# Nanobody variants against a betaproteobacterial dehydratase

The target was a dehydratase from Betaproteobacteria, possibly one domain of it: MTATTPEQSPHIKYWWEDLDIGQTRDLGTISPTREEIIAFASQFDPQPFHLSDEGGKASVFGALSASGWHTCAMAMRLMVTNFLHESSSLGSPGLESLKWTKPVYPGDVLRLQHTITEKRPMSKRPDVGLVRTVWEMFNQHGDKVLHMEGYGMFRLKSPPRSAAARVAAPEGG

Starting nanobody, numbered sequentially along the chain: QLQLVESGGGLVQAGGSMRLSCAASRNIVDYYMGWHRQAPGKQRELVAKIIGTLPIYADSVKGRFTISRDNTKNTVYLQMNSLKVEDTAVYYCAAFNKGLVEDYWGQGTQVTVSS

Predicted complex (target, then binder):
């Protein structure tokens, strides 16, 4: 049975219309254990400096460090837990910038924040809009470890009635 | 359409435990599954939801309640431990398809916690 009341869906707090340029949001913290770093790297990024203390000490990182892709995965978990799960998000066509600006080590306390920098409707999808976001992750010393930037797709709460007047948008998929 | 049936509610003393079950009429893999509750005179509130394998809890139940799902049985569970009188409510199972913005609700099961 689908709820059809005039009240808003209780599951979505953030529609495209609720997301404004300049909004900054604290997305919480996450901390990788040694075991988690090795487990991720063993499956997805099996380089010696991500697999053991010995490999890390022999590297320019000086210690066992997390894969940069593991840092992205931790950021994604914080995004889901603290924002996306109660948003109308439909996914993303990709990232336009990704930088690993400092290594991540076992026990680091990583804080993520995001800032909305652009929003615009999608001309081919009258019920969907784009939001450009900058995600920045910082360790316990205030050092930036991750910078990500790109567009996400969000459903509109109140889409326009006609798509016939829309300008063609770039292909997303 | 997706039908949800809750079971396992009843009367329990404070400090006790109870497990709620929610049986779905078909596959629930693509749904955010969750439990909401409504106490007399109050608005319905989220208790817990599970997204894939990731649980999310209301602050009032963290550490006491555990949500889980068994996709092979199309069933979602809420294990409630260290129950308080404040947990007294009708508990509703919910399934949400985020892409289509469609939700389904069970009819609810009463949980009463006596002091």
């Amino acid at each position: 049975m689908t709820a059809t009341t005039p009240e808003q869906s209780p599951h979505i707090k953030y529609w495209w219309e609720d997301l404004d340029i300049g909004q900054t949001r604290d997305l919480g913290t996450i901390s990788p254990t040694r075991e988690e770093i090795i487990a991720f790297a063993s499956q997805f990024d099996p380089q010696p400096f991500h697999l053991s203390d010995e490999g890390g000490k022999a590297s320019v990182f000086g210690a066992l460090s997390a894969s940069g892709w593991h840092t992205c995965a931790m950021a994604m978990r914080l995004m889901v837990t603290n924002f996306l799960h109660e948003s109308s998000s439909l996914g993303s066509p990709g990232l336009e910038s990704l930088k690993w600006t400092k290594p991540v080590y076992p026990g680091d306390v990583l804080r993520l924040q995001h800032t909305i920098t652009e929003k615009r409707p999608m001309s081919k999808r009258p019920d969907v809009g784009l939001v450009r976001t900058v995600w920045e992750m910082f360790n316990q010393h205030g050092d930036k470890v991750l910078h990500m930037e790109g567009y996400g797709m969000f459903r509109l709460k109140s889409p326009p009635r006609s798509a016939a007047a829309r300008v063609a948008a770039p292909e997303g998929g | 359409q997706l039908q949800l049936v809750e079971s396992g509610g009843g009367l329990v003393q404070a400090g006790g435990s109870m497990r709620l079950s929610c049986a779905a009429s078909r596959n629930i893999v693509d749904y955010y599954m969750g439990w909401h509750r409504q106490a007399p005179g109050k608005q319905r509130e989220l208790v817990a939801k599970i997204i894939g394998t990731l649980p999310i809890y209301a602050d009032s139940v963290k550490g006491r309640f555990t949500i889980s799902r068994d996709n092979t049985k199309n069933t979602v569970y809420l294990q409630m431990n260290s129950l308080k009188v404040e947990d007294t409510a009708v508990y509703y199972c919910a399934a949400f398809n985020k892409g289509l913005v469609e939700d389904y609700w069970g009819q609810g099961t009463q949980v009463t916690v006596s002091s």

All structures and binding outcomes described here were computed, and none was measured.

## 1. Ile56Thr

Ile56Thr, in CDR2, came out far behind the starting baseline in the prediction. Ile56 had rested against target His85, whereas the threonine candidate could not be placed reliably. A smaller, more polar side chain probably covered the histidine ring less well.

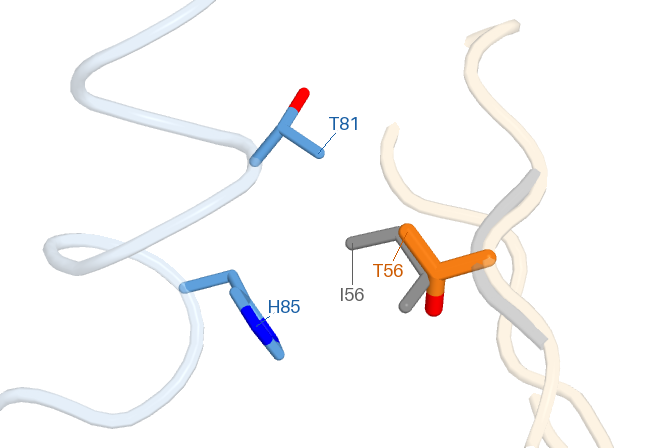
Ile56Thr laid onto the baseline pose, with the old side chain gray, the new one orange, and target Thr81 and His85 blue. The close-ups each come from a single predicted structure, whose polar contacts are dashed; the discussion ignores those that don't recur across predictions.

## 2. Tyr104Arg

The CDR3 mutation Tyr104Arg gave a large predicted loss. Tyr104 had only grazed target Met1 and Thr2, yet arginine left the complex without a dependable model. Such light contacts did not explain the size of the loss.

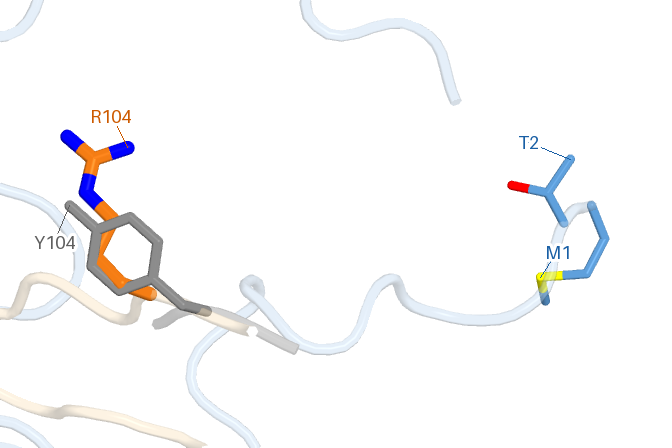
Tyr104Arg beside target Met1 and Thr2.

## 3. Ile51Leu and Glu102Met

With Ile51Leu in CDR2 and Glu102Met in CDR3, the prediction stayed about level, and the baseline was kept. Leucine lay against target His85 much as the similarly sized isoleucine had. Glu102 had lacked a steady partner, and methionine only brushed target Ala3.

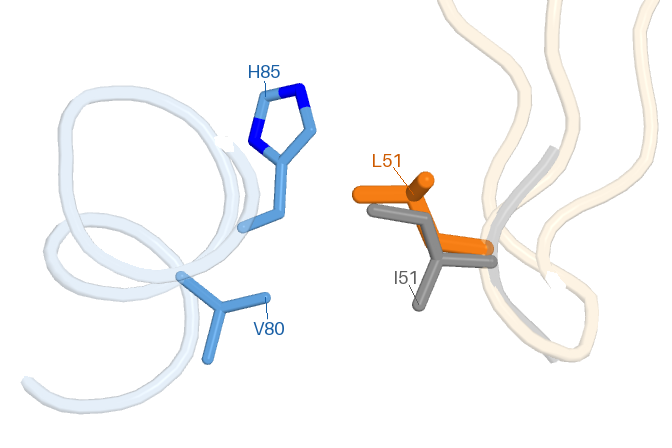
Ile51Leu with target Val80 and His85.

## 4. Leu54Ile

Leu54Ile, in CDR2, came out ahead in the prediction and became the baseline. Leucine had skimmed target Arg77, Val80 and Thr81, while isoleucine settled against Arg77 and Thr81. Branching closer to the backbone may have suited this helical surface better. Elsewhere, binder Lys98 gained a hydrogen bond to target Ser89.

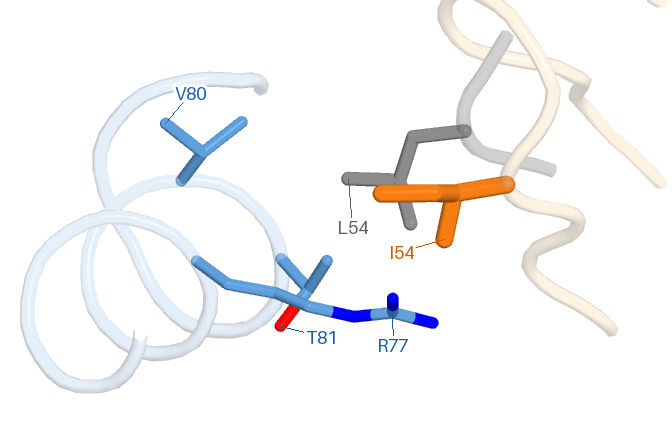
Leu54Ile with target Arg77, Val80 and Thr81.

## 5. Phe96Ser

A large predicted loss followed Phe96Ser in CDR3. The phenyl ring had lain against His11 and Ile12 in a target loop, and with serine the nanobody's position became uncertain. Serine was probably too small and polar to replace that broad nonpolar surface.

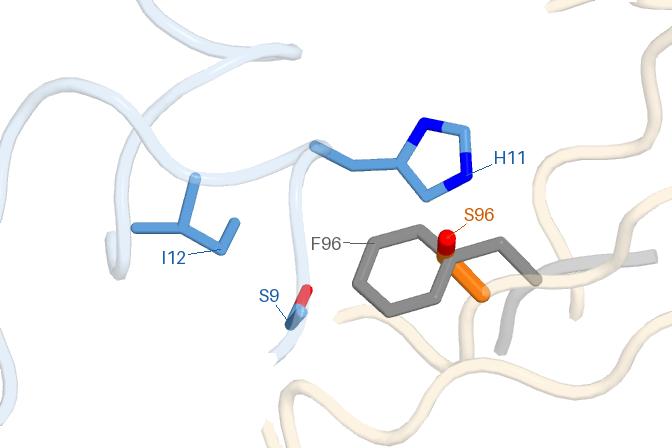
Phe96Ser near target Ser9, His11 and Ile12.

## 6. Tyr32Arg and Phe96Leu

Combining Tyr32Arg in CDR1 with Phe96Leu put the candidate far behind in the prediction. Binder Tyr32 had leaned on target His85, and Phe96 on target His11 and Ile12. No reliable arrangement emerged once both aromatic rings were gone, and this candidate could not show which mattered more.

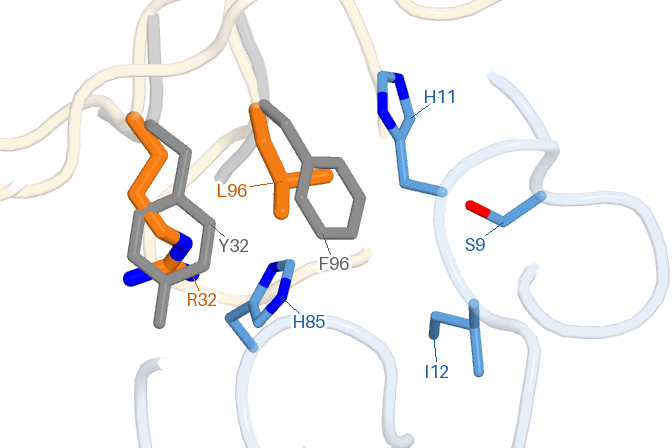
Tyr32Arg and Phe96Leu laid onto the baseline pose, with target Ser9, His11, Ile12 and His85.

## 7. Ile51Val and Tyr104Gln

Ile51Val together with Tyr104Gln produced a large predicted loss. In the baseline, Ile51 met target His85 and Tyr104 had no steady contact; the candidate's own contacts were uncertain. Valine, one carbon smaller, may have fallen short of the histidine, but candidate 2 had shown that position 104 was also sensitive.

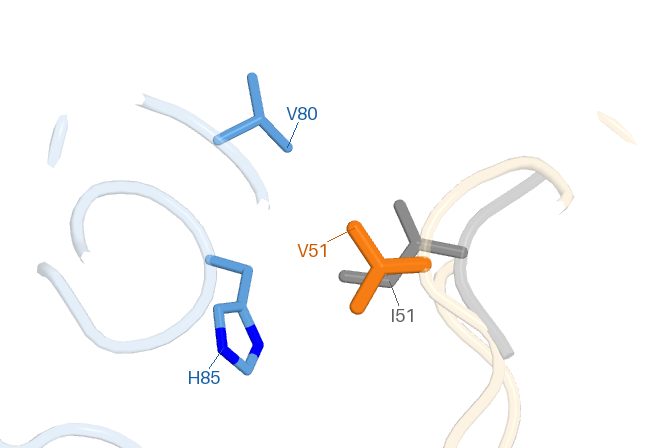
Ile51Val beside target Val80 and His85.

## 8. Ile51Gln

On its own, Ile51Gln fell far behind the baseline in the prediction. It put a polar amide where a hydrocarbon had touched target His85, and no trustworthy complex resulted. Since leucine had been tolerated in candidate 3, the position appeared to prefer a nonpolar side chain of about isoleucine's size.

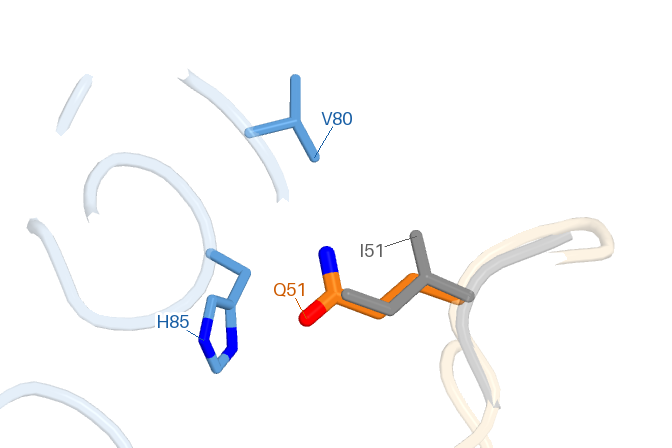
Ile51Gln overlaid on the baseline pose, with target Val80 and His85.

## 9. Ile56His and Phe96Leu

The prediction showed a large loss for Ile56His paired with Phe96Leu. Ile56 had contacted target His85, and Phe96 target His11 and Ile12, but the replacements could not be located with confidence. Added polarity at 56, reduced surface at 96, or both could have been responsible.

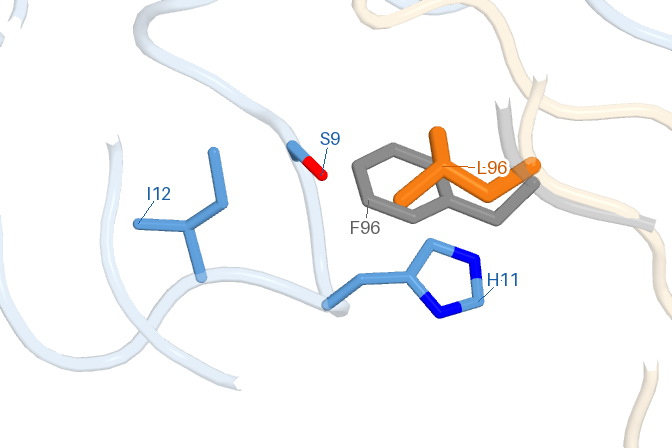
Phe96Leu overlaid on the baseline pose, with target Ser9, His11 and Ile12.

## 10. Ile56Leu and Phe96Leu

Ile56Leu with Phe96Leu also came out far behind in the prediction. The positions facing target His85, His11 and Ile12 both stayed hydrophobic, yet the modelled placement was unreliable. Shape therefore seemed to matter at one or both, although the shared Phe96Leu mutation could not be blamed alone.

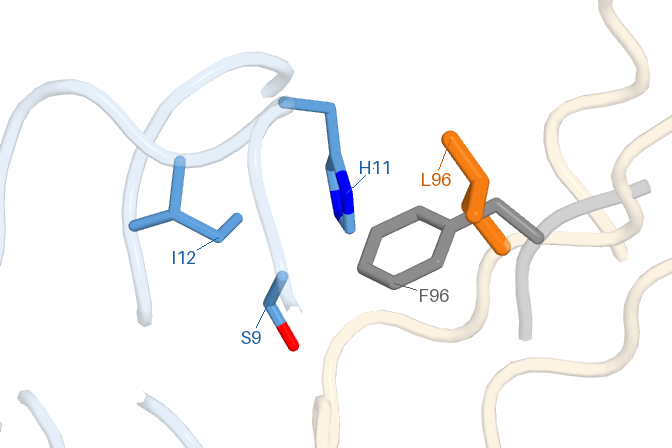
Phe96Leu with target Ser9, His11 and Ile12.

## 11. Lys49Gln and Ile56His

Two CDR2 mutations, Lys49Gln and Ile56His, brought a large predicted loss. Both original residues had engaged target His85, Lys49 by a hydrogen bond and Ile56 by packing. The candidate had no well-defined binding mode, perhaps because the shorter glutamine missed the bond or the new histidine disturbed the packing.

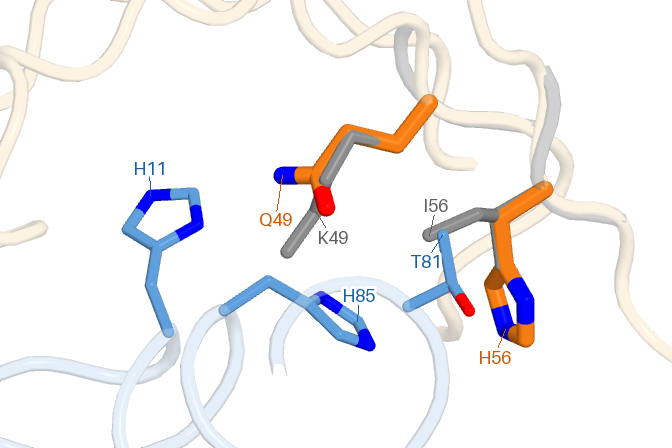
Lys49Gln and Ile56His laid onto the baseline pose, with target His11, Thr81 and His85.

## 12. Tyr32Arg

Tyr32Arg alone left the candidate far behind in the prediction. A flexible, charged side chain was probably a poor substitute for the ring against target His85, and no dependable fit was found. This mutation could thus have accounted for candidate 6 without any contribution from Phe96Leu.

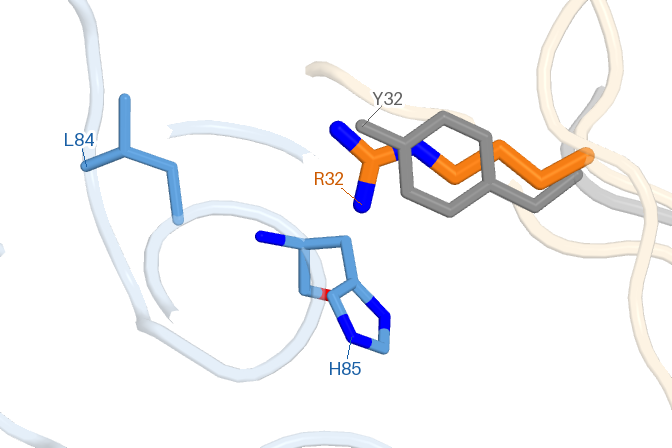
Tyr32Arg superimposed on the baseline pose, with target Leu84 and His85.

## 13. Tyr32Phe and Ala94Gly

Tyr32Phe and Ala94Gly, the latter at the base of CDR3, together gave a large predicted loss. Tyr32 had rested on target His85 and Ala94 had grazed target His11; the new interface was too uncertain to read. Either the missing tyrosine hydroxyl or glycine's extra backbone flexibility might have been the cause.

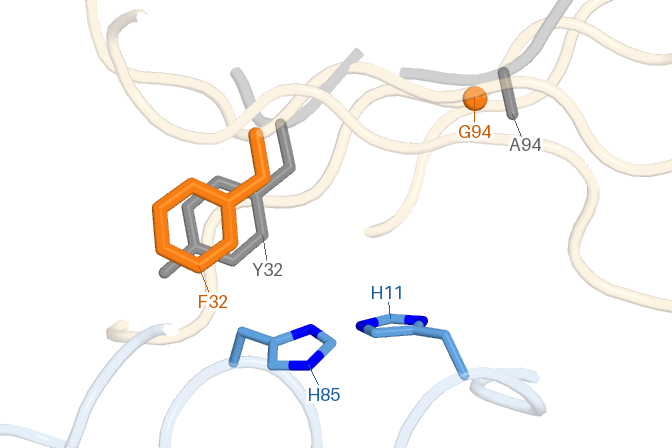
Tyr32Phe and Ala94Gly with target His11 and His85.

## 14. Asn97Asp and Asp103Glu

The CDR3 pair Asn97Asp and Asp103Glu finished far behind in the prediction. Asn97 had made no lasting target contact, while Asp103 had sat against target His11. With no reliable model of the candidate, the added charge at 97 and the longer side chain at 103 both remained possible explanations.

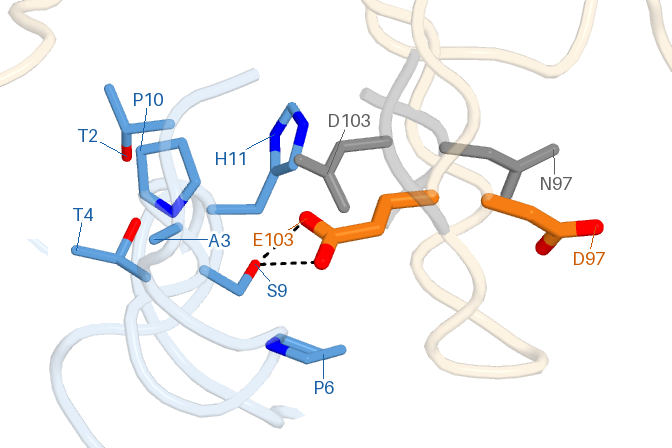
Asn97Asp and Asp103Glu with target Thr2, Ala3, Thr4, Pro6, Ser9, Pro10 and His11.

## 15. Ala94Asn and Val101Met

Ala94Asn and Val101Met, both in CDR3, gave a predicted gain and joined Leu54Ile in the baseline. Valine had contacted target Ile12 and Arg155; methionine kept both and also reached target Trp15. Asn94, like alanine, only brushed target His11. The longer nonpolar side chain was a plausible contributor, but neither mutation was tested alone. The gain came although binder Lys98 lost its hydrogen bond to target Ser89 and binder Asp103 its packing against target His11.

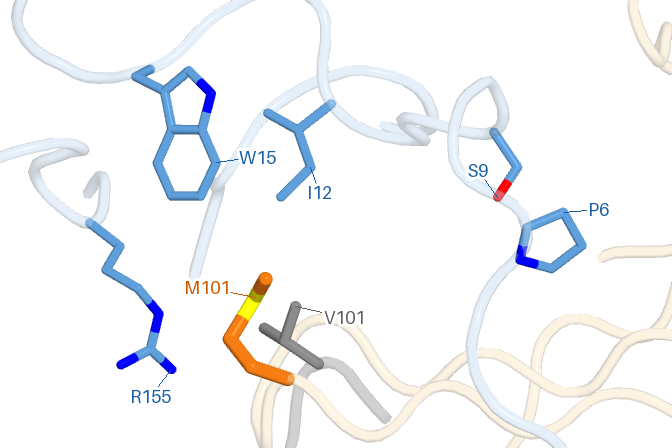
Val101Met among target Pro6, Ser9, Ile12, Trp15 and Arg155.

## 16. Phe96Asn

Against the new baseline, Phe96Asn was a large predicted loss. Removing the ring that covered target His11 and Ile12 again left the nanobody's placement in doubt. As with serine, a small polar side chain seemed unable to fill that space.

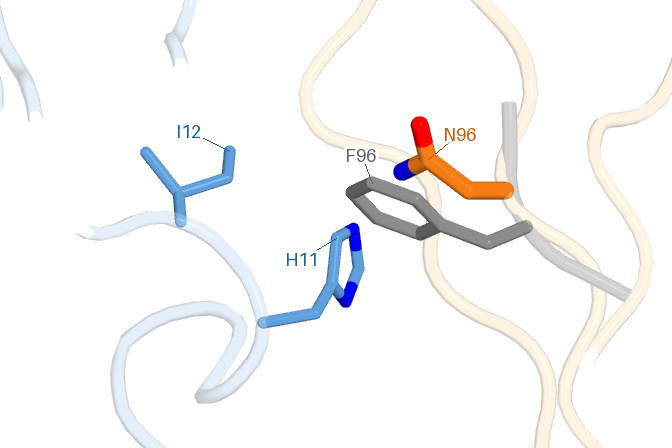
Phe96Asn beside target His11 and Ile12.

## 17. Gly99Ile

Gly99Ile, in CDR3, moved ahead in the prediction and was carried forward. Glycine had made a backbone hydrogen bond to target Arg155. Isoleucine preserved it and added side-chain contact with target Leu90. This hydrophobic pairing probably outweighed the loss of packing between binder Lys98 and target Ser89.

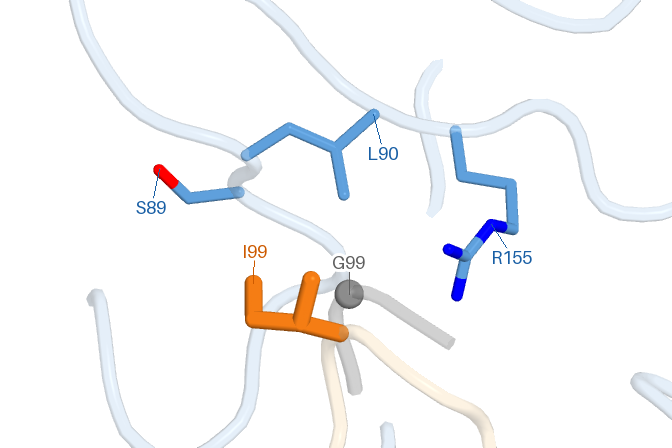
Gly99Ile with target Ser89, Leu90 and Arg155.

## Final design and target preferences

The best design was candidate 17, which carried Leu54Ile, Ala94Asn, Val101Met and Gly99Ile and came out far ahead of the start in the prediction.

Final sequence: QLQLVESGGGLVQAGGSMRLSCAASRNIVDYYMGWHRQAPGKQRELVAKIIGTIPIYADSVKGRFTISRDNTKNTVYLQMNSLKVEDTAVYYCNAFNKILMEDYWGQGTQVTVSS

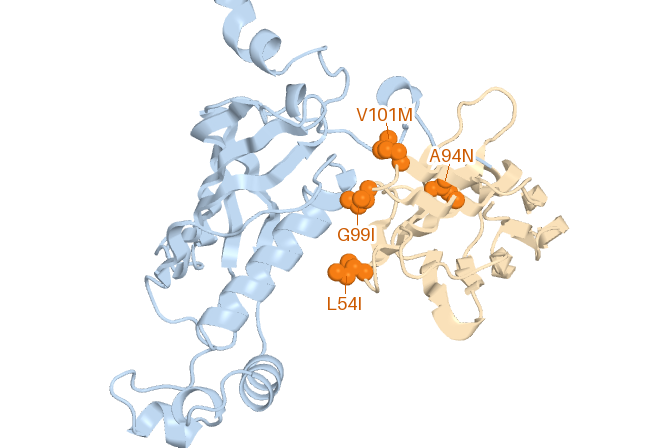
The final complex, with the target pale blue, the binder pale orange and side chains that differ from the start as orange spheres.

The predictions favored a binder that surrounded target His85, on a helix, with Tyr32, Lys49, Ile51 and Ile56. Tyrosine was preferred at 32 and isoleucine at 56, while 51 accepted isoleucine or leucine. Nearby, isoleucine suited binder position 54 better than leucine, against target Arg77 and Thr81.

At the target's N-terminal loop, the predictions favored keeping the aromatic binder Phe96 against target His11 and Ile12. In the final model, the long binder Met101 contacted target Thr4, Ile12 and Arg155, though no longer Trp15, and formed a backbone hydrogen bond with Thr4. Binder Asp103 hydrogen-bonded to target His11, framework Trp105 lay against the same histidine, and binder Tyr104 met target Met1. Binder Lys98 bonded to the backbone of target Leu84 and Ser87, while a hydrophobic isoleucine at binder position 99 reached target Leu90 and kept its backbone bond to target Arg155.

The clearest things to avoid in the binder were small polar residues at 96, threonine at 56, glutamine at 51, and arginine at 32 or 104. Even conservative mutations gave large predicted losses in several pairs. Overall, the predictions favored preserving the packing around target His85, His11 and Ile12 while adding nonpolar contact beside it.